# A minibinder against a Bacteroidota protein-tyrosine kinase

The target is a protein-tyrosine kinase from Bacteroidota, possibly a single domain of it.

Target sequence: MKRGKIEIKNNRVLIYPEGGVFWLTRYQIADLFGVFISTVGRNIQSILKSGSLKHGNVVLHKKTTEGKVIELYSLEMIIALAFRIRSEKAEVFRAWVVRRTVNNFEVCALPRIDTILN

Starting minibinder sequence: GRRRYRYYDDDDDDDDDYDDETRREFRRRLARELAADFATLDKFAKALRNGNLSGGSGNAATIREFRTTLRALLIAFRQFLQDLQEDEEEEQ

Co-folded model of the target and the binder:
Amino acid sequence: MKRGKIEIKNNRVLIYPEGGVFWLTRYQIADLFGVFISTVGRNIQSILKSGSLKHGNVVLHKKTTEGKVIELYSLEMIIALAFRIRSEKAEVFRAWVVRRTVNNFEVCALPRIDTILN
Amino acid sequence: GRRRYRYYDDDDDDDDDYDDETRREFRRRLARELAADFATLDKFAKALRNGNLSGGSGNAATIREFRTTLRALLIAFRQFLQDLQEDEEEEQ
Repeated sequence: MKRGKIEIKNNRVLIYPEGGVFWLTRYQIADLFGVFISTVGRNIQSILKSGSLKHGNVVLHKKTTEGKVIELYSLEMIIALAFRIRSEKAEVFRAWVVRRTVNNFEVCALPRIDTILN
Repeated sequence: GRRRYRYYDDDDDDDDDYDDETRREFRRRLARELAADFATLDKFAKALRNGNLSGGSGNAATIREFRTTLRALLIAFRQFLQDLQEDEEEEQ
């Protein structure tokens, strides 16, 4: 499984690698948004109970080489959490993902600006 | 003397809810700030359902990311509005 890295510093979202698939633990999400891990856990539980995201689509269980089972959460869950968590970093993340989505639409659907016909 | 050596320990609050009384105002403000953005994202979702993305210059990875983040954002915002509506109903 490919695990990208994402962090927020100085009001900027830093991702590595670009275009990677992000699967994060609860601890990594808590660090990302600058909140307690208990806050992340309560909100994950609430989101899954609501049924807005299906558990099988957004949660993976992976066994480490030491035999421990860790839970990993998809970008979809991370985005959902950003809308429930109150922190400066979550605010930065929400703005970033919206802007990135708008920009990607322009690349995917609007060739006229970036394409010159000969 | 106001509060010079008063012991009241502000930093002793383990509670990141010191703005709780404004949490509903935060959600209302956020909903207003994102309304135009989400109207735009909803148009994108309609364009996606109609298959109108084939005209762009985006590569497969960019298209996958766009579909993923768009879908996730719309689901998250819909849930956010439901949470806000439930908060307002509890005030009654």

Every structure and outcome here comes from computational prediction, not from measurement.

## Helix 3 of the binder

The first round makes the mutation L30A in binder helix 3, where Leu30 rests against the target's Arg94. The predicted effect on binding is a loss, and the starting design remains the reference. Ala30 hardly reaches Arg94. An arginine's hydrocarbon stem is a useful packing surface, and alanine is probably too short to cover it.

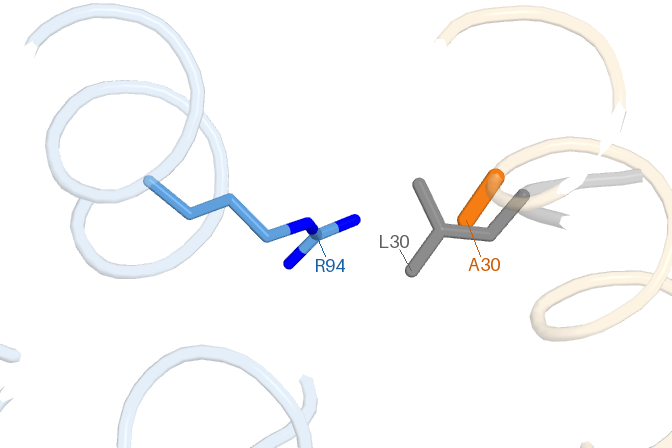
L30A beside target Arg94, with the old side chain in gray, the new one in orange and target residues in blue. Each close-up shows one of several predicted models, with close polar atoms joined by dashes; the discussion ignores those that don't recur across predictions.

One turn earlier, F26W replaces a phenylalanine lying against Arg86 in a target loop. With this mutation, predicted binding improves, and the variant becomes the reference. Trp26 keeps the Arg86 contact and adds the target's Ile85, plausibly because the broader indole ring spans more of the loop.

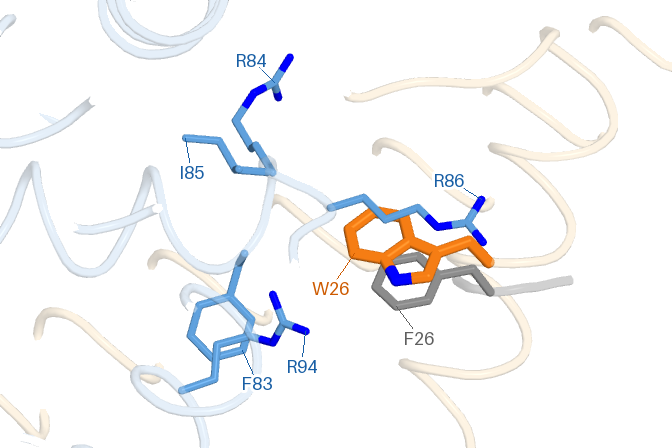
F26W with target Phe83, Arg84, Ile85, Arg86 and Arg94.

Consider T22E/D37N. Binder Thr22 only grazes target Arg86, while Asp37 sits against target Val98. Relative to the reference, predicted affinity is lowered, and the pair is dropped. Both new residues make much the same contacts as the old, though binder Leu73 loses target Ile79. The round cannot say which mutation is responsible.

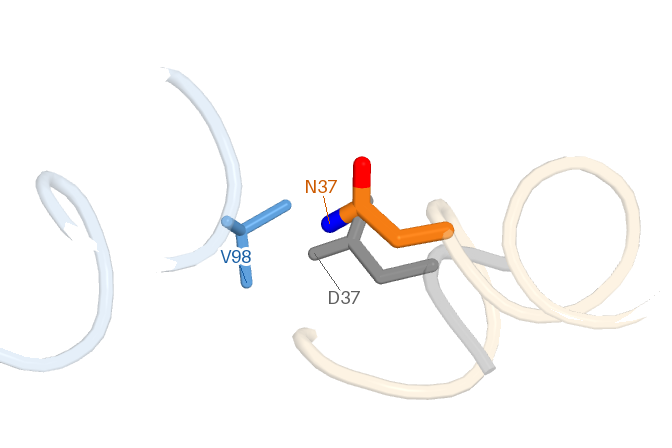
D37N beside target Val98.

D37H changes that same aspartate next to target Val98, this time alone. The variant is predicted to underperform the reference by a wide margin. His37 still meets Val98, but binder Leu41, Thr69 and Leu73 lose target Thr101, Val97 and Ile79 respectively, despite new contacts elsewhere. The ring may disturb nearby packing, or the lost negative charge may matter.

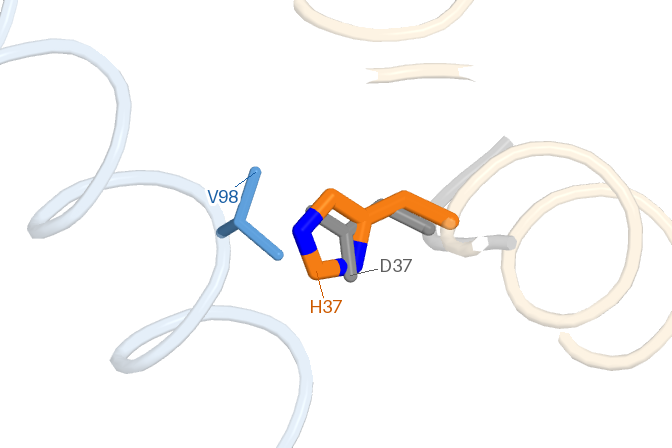
D37H beside target Val98.

## The connecting loop and helix 4

L53I/T69V alters binder Leu53, a loop residue touching target Phe105 and Ala109, and Thr69 in helix 4, which contacts target Ile79 and Val97 and hydrogen-bonds to Thr101. Compared with the reference, the variant shows no real change in predicted affinity and is not kept. Ile53 adds target Cys108, while Val69, lacking a hydroxyl, loses the hydrogen bond and makes only faint contact. A gain and a loss may be cancelling.

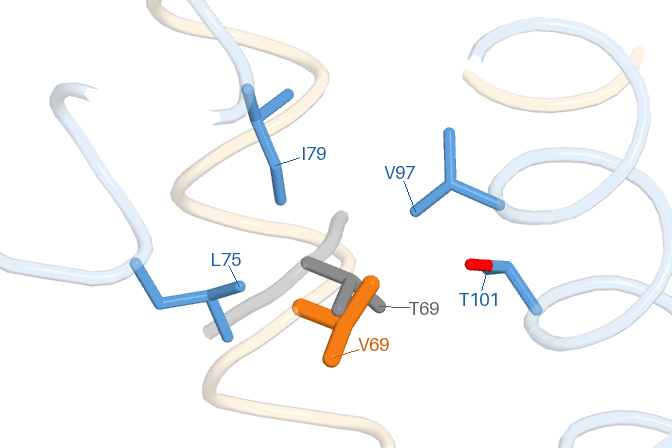
T69V among target Leu75, Ile79, Val97 and Thr101.

S57N replaces a loop serine that hydrogen-bonds to the backbone of target Val107 through both its own backbone and its side chain. Predicted affinity matches the reference, so the serine stays. Asn57 preserves the backbone pairing and trades the side-chain bond for packing, suggesting that the hydroxyl is dispensable.

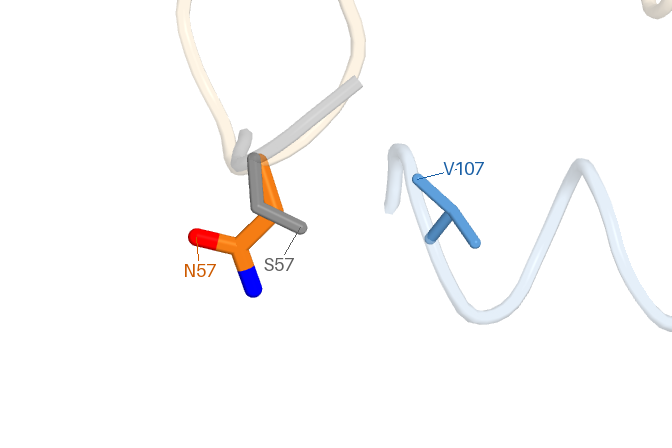
S57N beside target Val107.

In helix 4, Q79L replaces a glutamine that brushes target Ser50 and Ser52. The prediction is no change in binding, and the reference holds. Leu79 settles against target Ile47 and Ser52, but the binder shifts and loses contacts, including the backbone bond from its Gly58 to target Val107. These losses may offset the new hydrophobic packing.

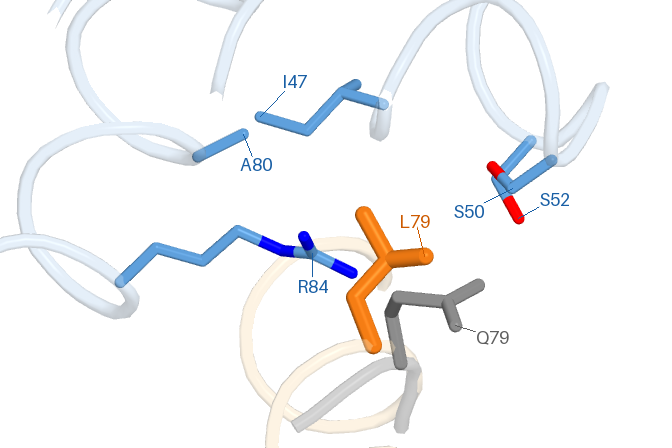
Q79L with target Ile47, Ser50, Ser52, Ala80 and Arg84.

Back in the loop, N52E changes an asparagine at the fringe of target Ala109 and Arg112. Its introduction leaves modelled binding essentially unchanged, and it is set aside. Glu52 remains at the fringe and forms no salt bridge with Arg112. The binder shifts, again losing the backbone bond at its Gly58.

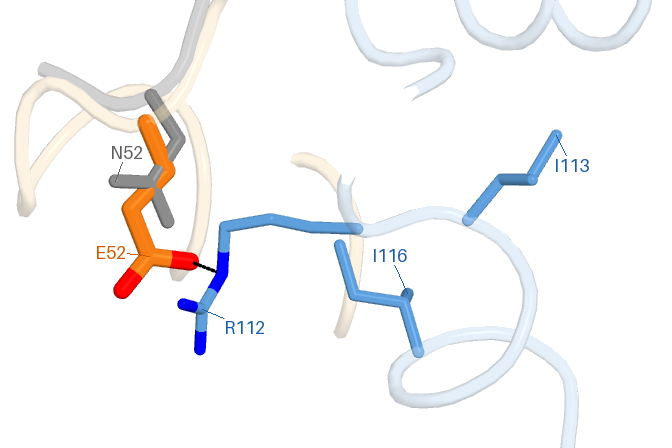
N52E near target Arg112, Ile113 and Ile116.

Next, N52A trims the same lightly engaged asparagine. Predicted affinity is neither raised nor lowered, and the reference stands. Ala52 likewise only skims target Ala109 and Arg112. Since amide, acid and methyl side chains fare alike, this position seems to contribute little by itself.

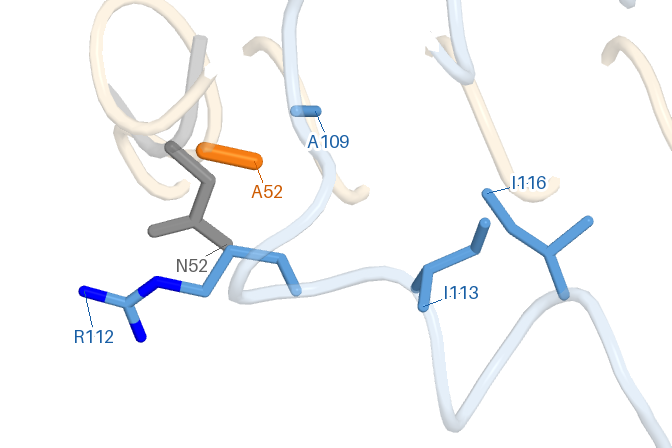
N52A near target Ala109, Arg112, Ile113 and Ile116.

N52E/F80T pairs the glutamate with a mutation in helix 4, where binder Phe80 makes only glancing contact with target Phe83. This binder is predicted to outperform the reference and takes its place, carrying F26W along. The pose shifts, but Glu52 merely brushes target Arg112 and Ile116, and Thr80 hardly touches Phe83, so their contacts do not explain the gain. Because N52E alone is neutral, F80T probably matters, either by itself or in combination.

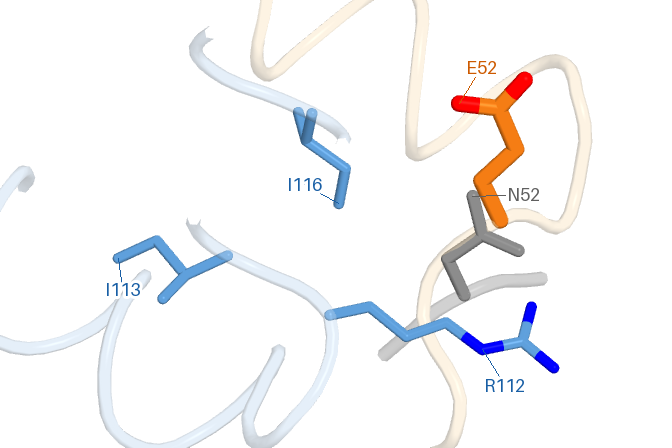
N52E, from the N52E/F80T variant, near target Arg112, Ile113 and Ile116.

A47L/S57M changes Ala47 in binder helix 3, now against target Ile116, and Ser57, still backbone-bonded to target Val107. Against the new reference, the variant shows no change in computed affinity and is not adopted. Leu47 contacts target Phe105 instead, while Met57 loses the backbone bond and only grazes Val107 and Cys108. This edge of the interface appears to accept alternative arrangements.

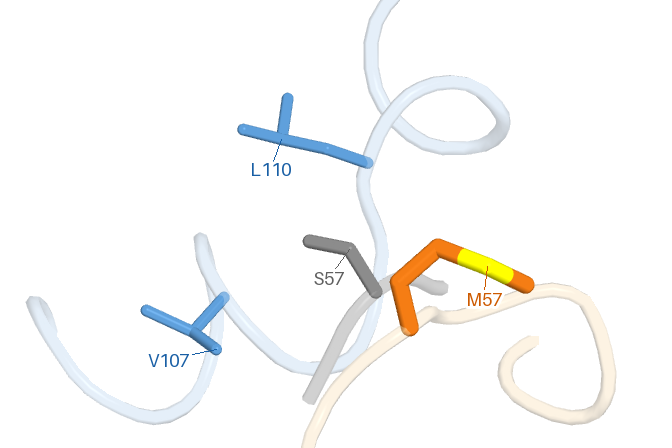
S57M near target Val107 and Leu110.

## The surface around target Phe83

A76F enlarges a helix 4 alanine that lies against target Phe83. Predicted affinity falls far below the reference, and the mutation is discarded. Phe76 still touches Phe83, but the binder is displaced and its Leu73 loses target Ile79. A new salt bridge between binder Arg71 and target Glu76 does not rescue it. The likely cause is crowding, with a ring forced into space suited to a methyl group.

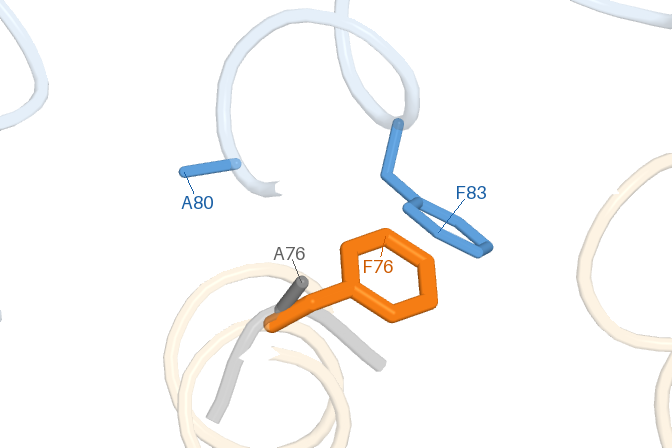
A76F beside target Ala80 and Phe83.

## The target's C-terminal stretch

G58V/I75A changes two residues now making only light contact: Gly58 in the binder's loop, near target Val107, and Ile75 in helix 4, near target Ser52 and Leu53. The predicted result is no change in binding, and neither is retained. In a shifted pose, Val58 nestles against target Val107 and Cys108, while Ala75 has no persistent partner. Binder Ser54 gains a backbone bond to Cys108 as binder Ile63 lets go of it, so contacts seem largely to be exchanged.

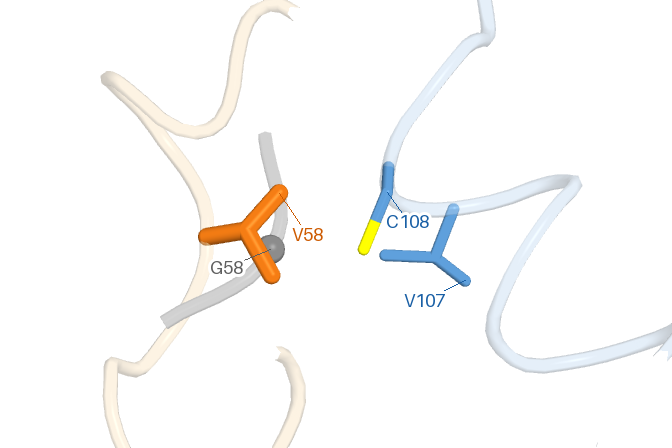
G58V beside target Val107 and Cys108.

F44K replaces a helix 3 phenylalanine that packs against target Val102, Phe105 and Leu117. With the lysine in place, predicted binding stays essentially the same, and Phe44 is kept. The binder repositions, Lys44 hydrogen-bonds to the backbone of target Val102, Asn104 and Phe105, and binder Asp37 gains a salt bridge to target Arg99. These polar interactions may repay the lost aromatic packing.

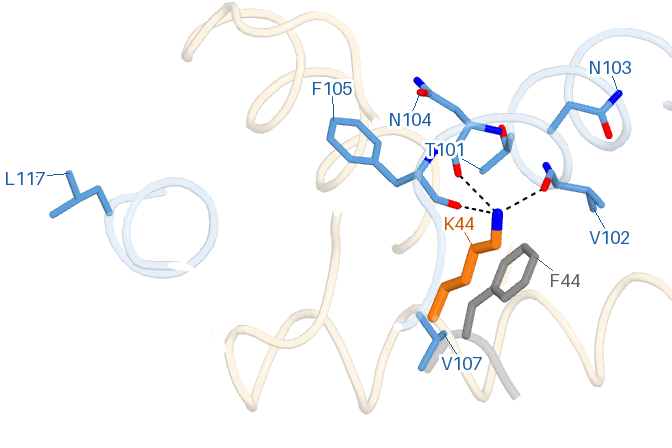
F44K with target residues Thr101 through Phe105, Val107 and Leu117.

## The target's arginines

Consider L30M/E65R. Binder Leu30 covers target Arg94, while Glu65 in helix 4 packs against target Arg100, forms a salt bridge with it and hydrogen-bonds to Asn104. Predicted affinity is sharply lowered, leaving the reference in place. Met30 preserves the Arg94 contact, but Arg65 loses all those interactions and puts a positive charge near Arg100. Charge reversal is the likelier cause, although neither mutation is tested alone.

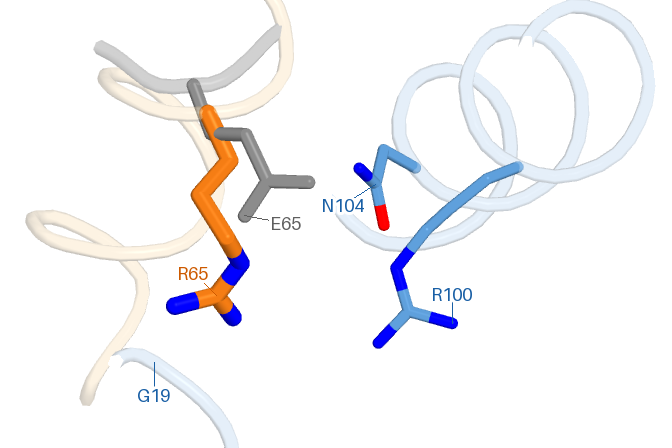
E65R with target Gly19, Arg100 and Asn104.

T22E now appears on its own, replacing the helix 3 threonine that grazes target Arg86. The variant is predicted to perform like the reference and is not carried forward. Glu22 forms a salt bridge with Arg86, perhaps too exposed to water to add much. This points toward D37N as the cause of the earlier T22E/D37N loss, though the reference has since changed.

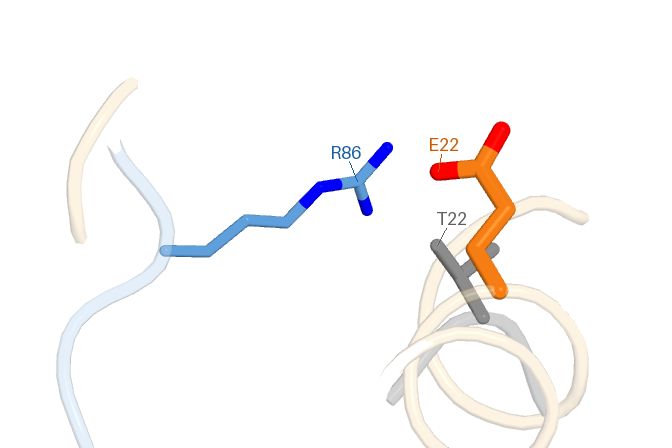
T22E beside target Arg86.

## The middle of binder helix 4

L70A/L73M alters binder Leu70, which rests on target Thr101, and Leu73, which touches target Ile79, Phe83, Val97, Val98 and Thr101. Compared with the reference, the variant shows a loss of predicted affinity and is dropped. Ala70 scarcely reaches Thr101, Met73 gives up Ile79 and Phe83, and the pose shifts. The branched leucines probably fill this mostly nonpolar surface better, though their separate contributions are unknown.

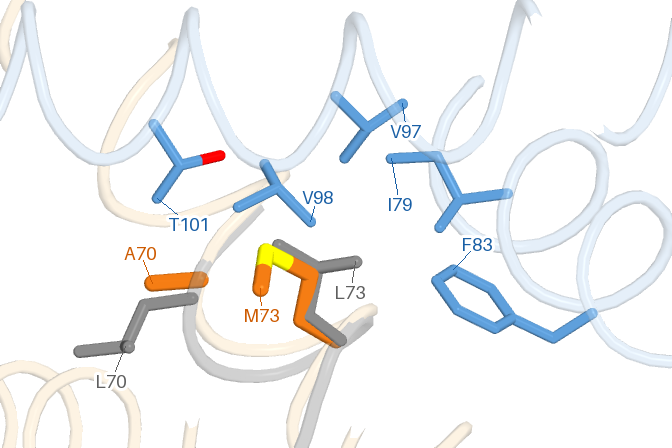
L73M and L70A among target Ile79, Phe83, Val97, Val98 and Thr101.

A72Y/A76L enlarges binder Ala72, which lies against target Glu76 and Ile79, and Ala76, which meets target Phe83. Predicted affinity drops far below the reference, which is retained. The variant cannot be placed on the target with confidence, so its contacts are unknown. Crowding would be consistent with A76F, but neither mutation can be singled out.

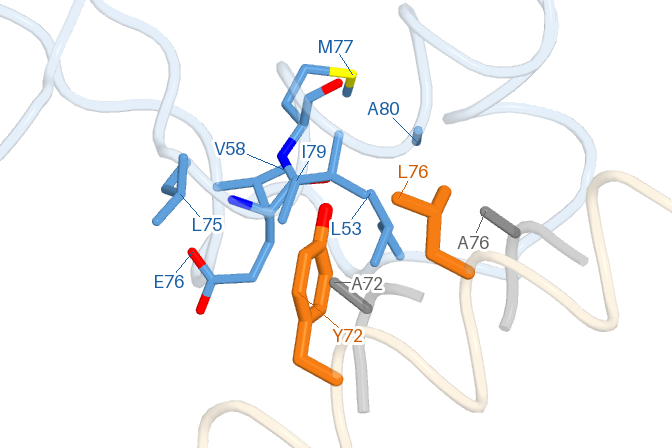
A72Y and A76L laid onto the earlier design's pose, with target Leu53, Leu75, Glu76, Ile79 and Ala80 among the residues drawn.

## What the target asks of a binder

The best design is F26W/N52E/F80T, which has a confidently modelled interface and is predicted to bind better than the starting design.

Final sequence: GRRRYRYYDDDDDDDDDYDDETRREWRRRLARELAADFATLDKFAKALRNGELSGGSGNAATIREFRTTLRALLIAFRQTLQDLQEDEEEEQ

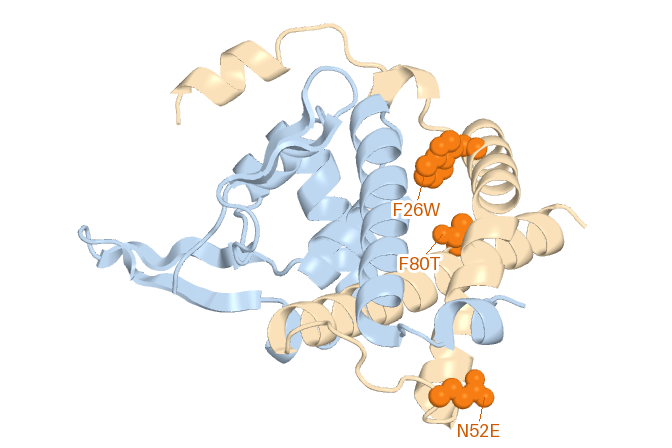
The final complex, with the target in pale blue, the binder in pale orange and side chains that differ from the start as orange spheres.

The predictions favor a closely fitted helix 4. Binder Leu70 and Leu73 cover the surface formed by target Ile79, Phe83, Val97, Val98 and Thr101, with Phe66 and Thr69 alongside. Small side chains are preferred at binder position 76 and possibly 72, since both variants adding bulk in this region suffer large predicted losses. An acid at position 65 complements target Arg100, and a positive charge there looks best avoided.

On helix 3, the predictions favor tryptophan at binder position 26 against the target's Ile85–Arg86 loop, a hydrophobic side chain long enough to reach target Arg94 at position 30, and aspartate at position 37, especially over histidine. Glu52 and Thr80 are best kept together, although their benefit is unexplained.

The binder's loop and positions 22, 44 and 79 tolerate the substitutions tried, but none of these alone improves predicted binding. The predictions favor preserving the central fit and charge pairing over adding contacts at the rim.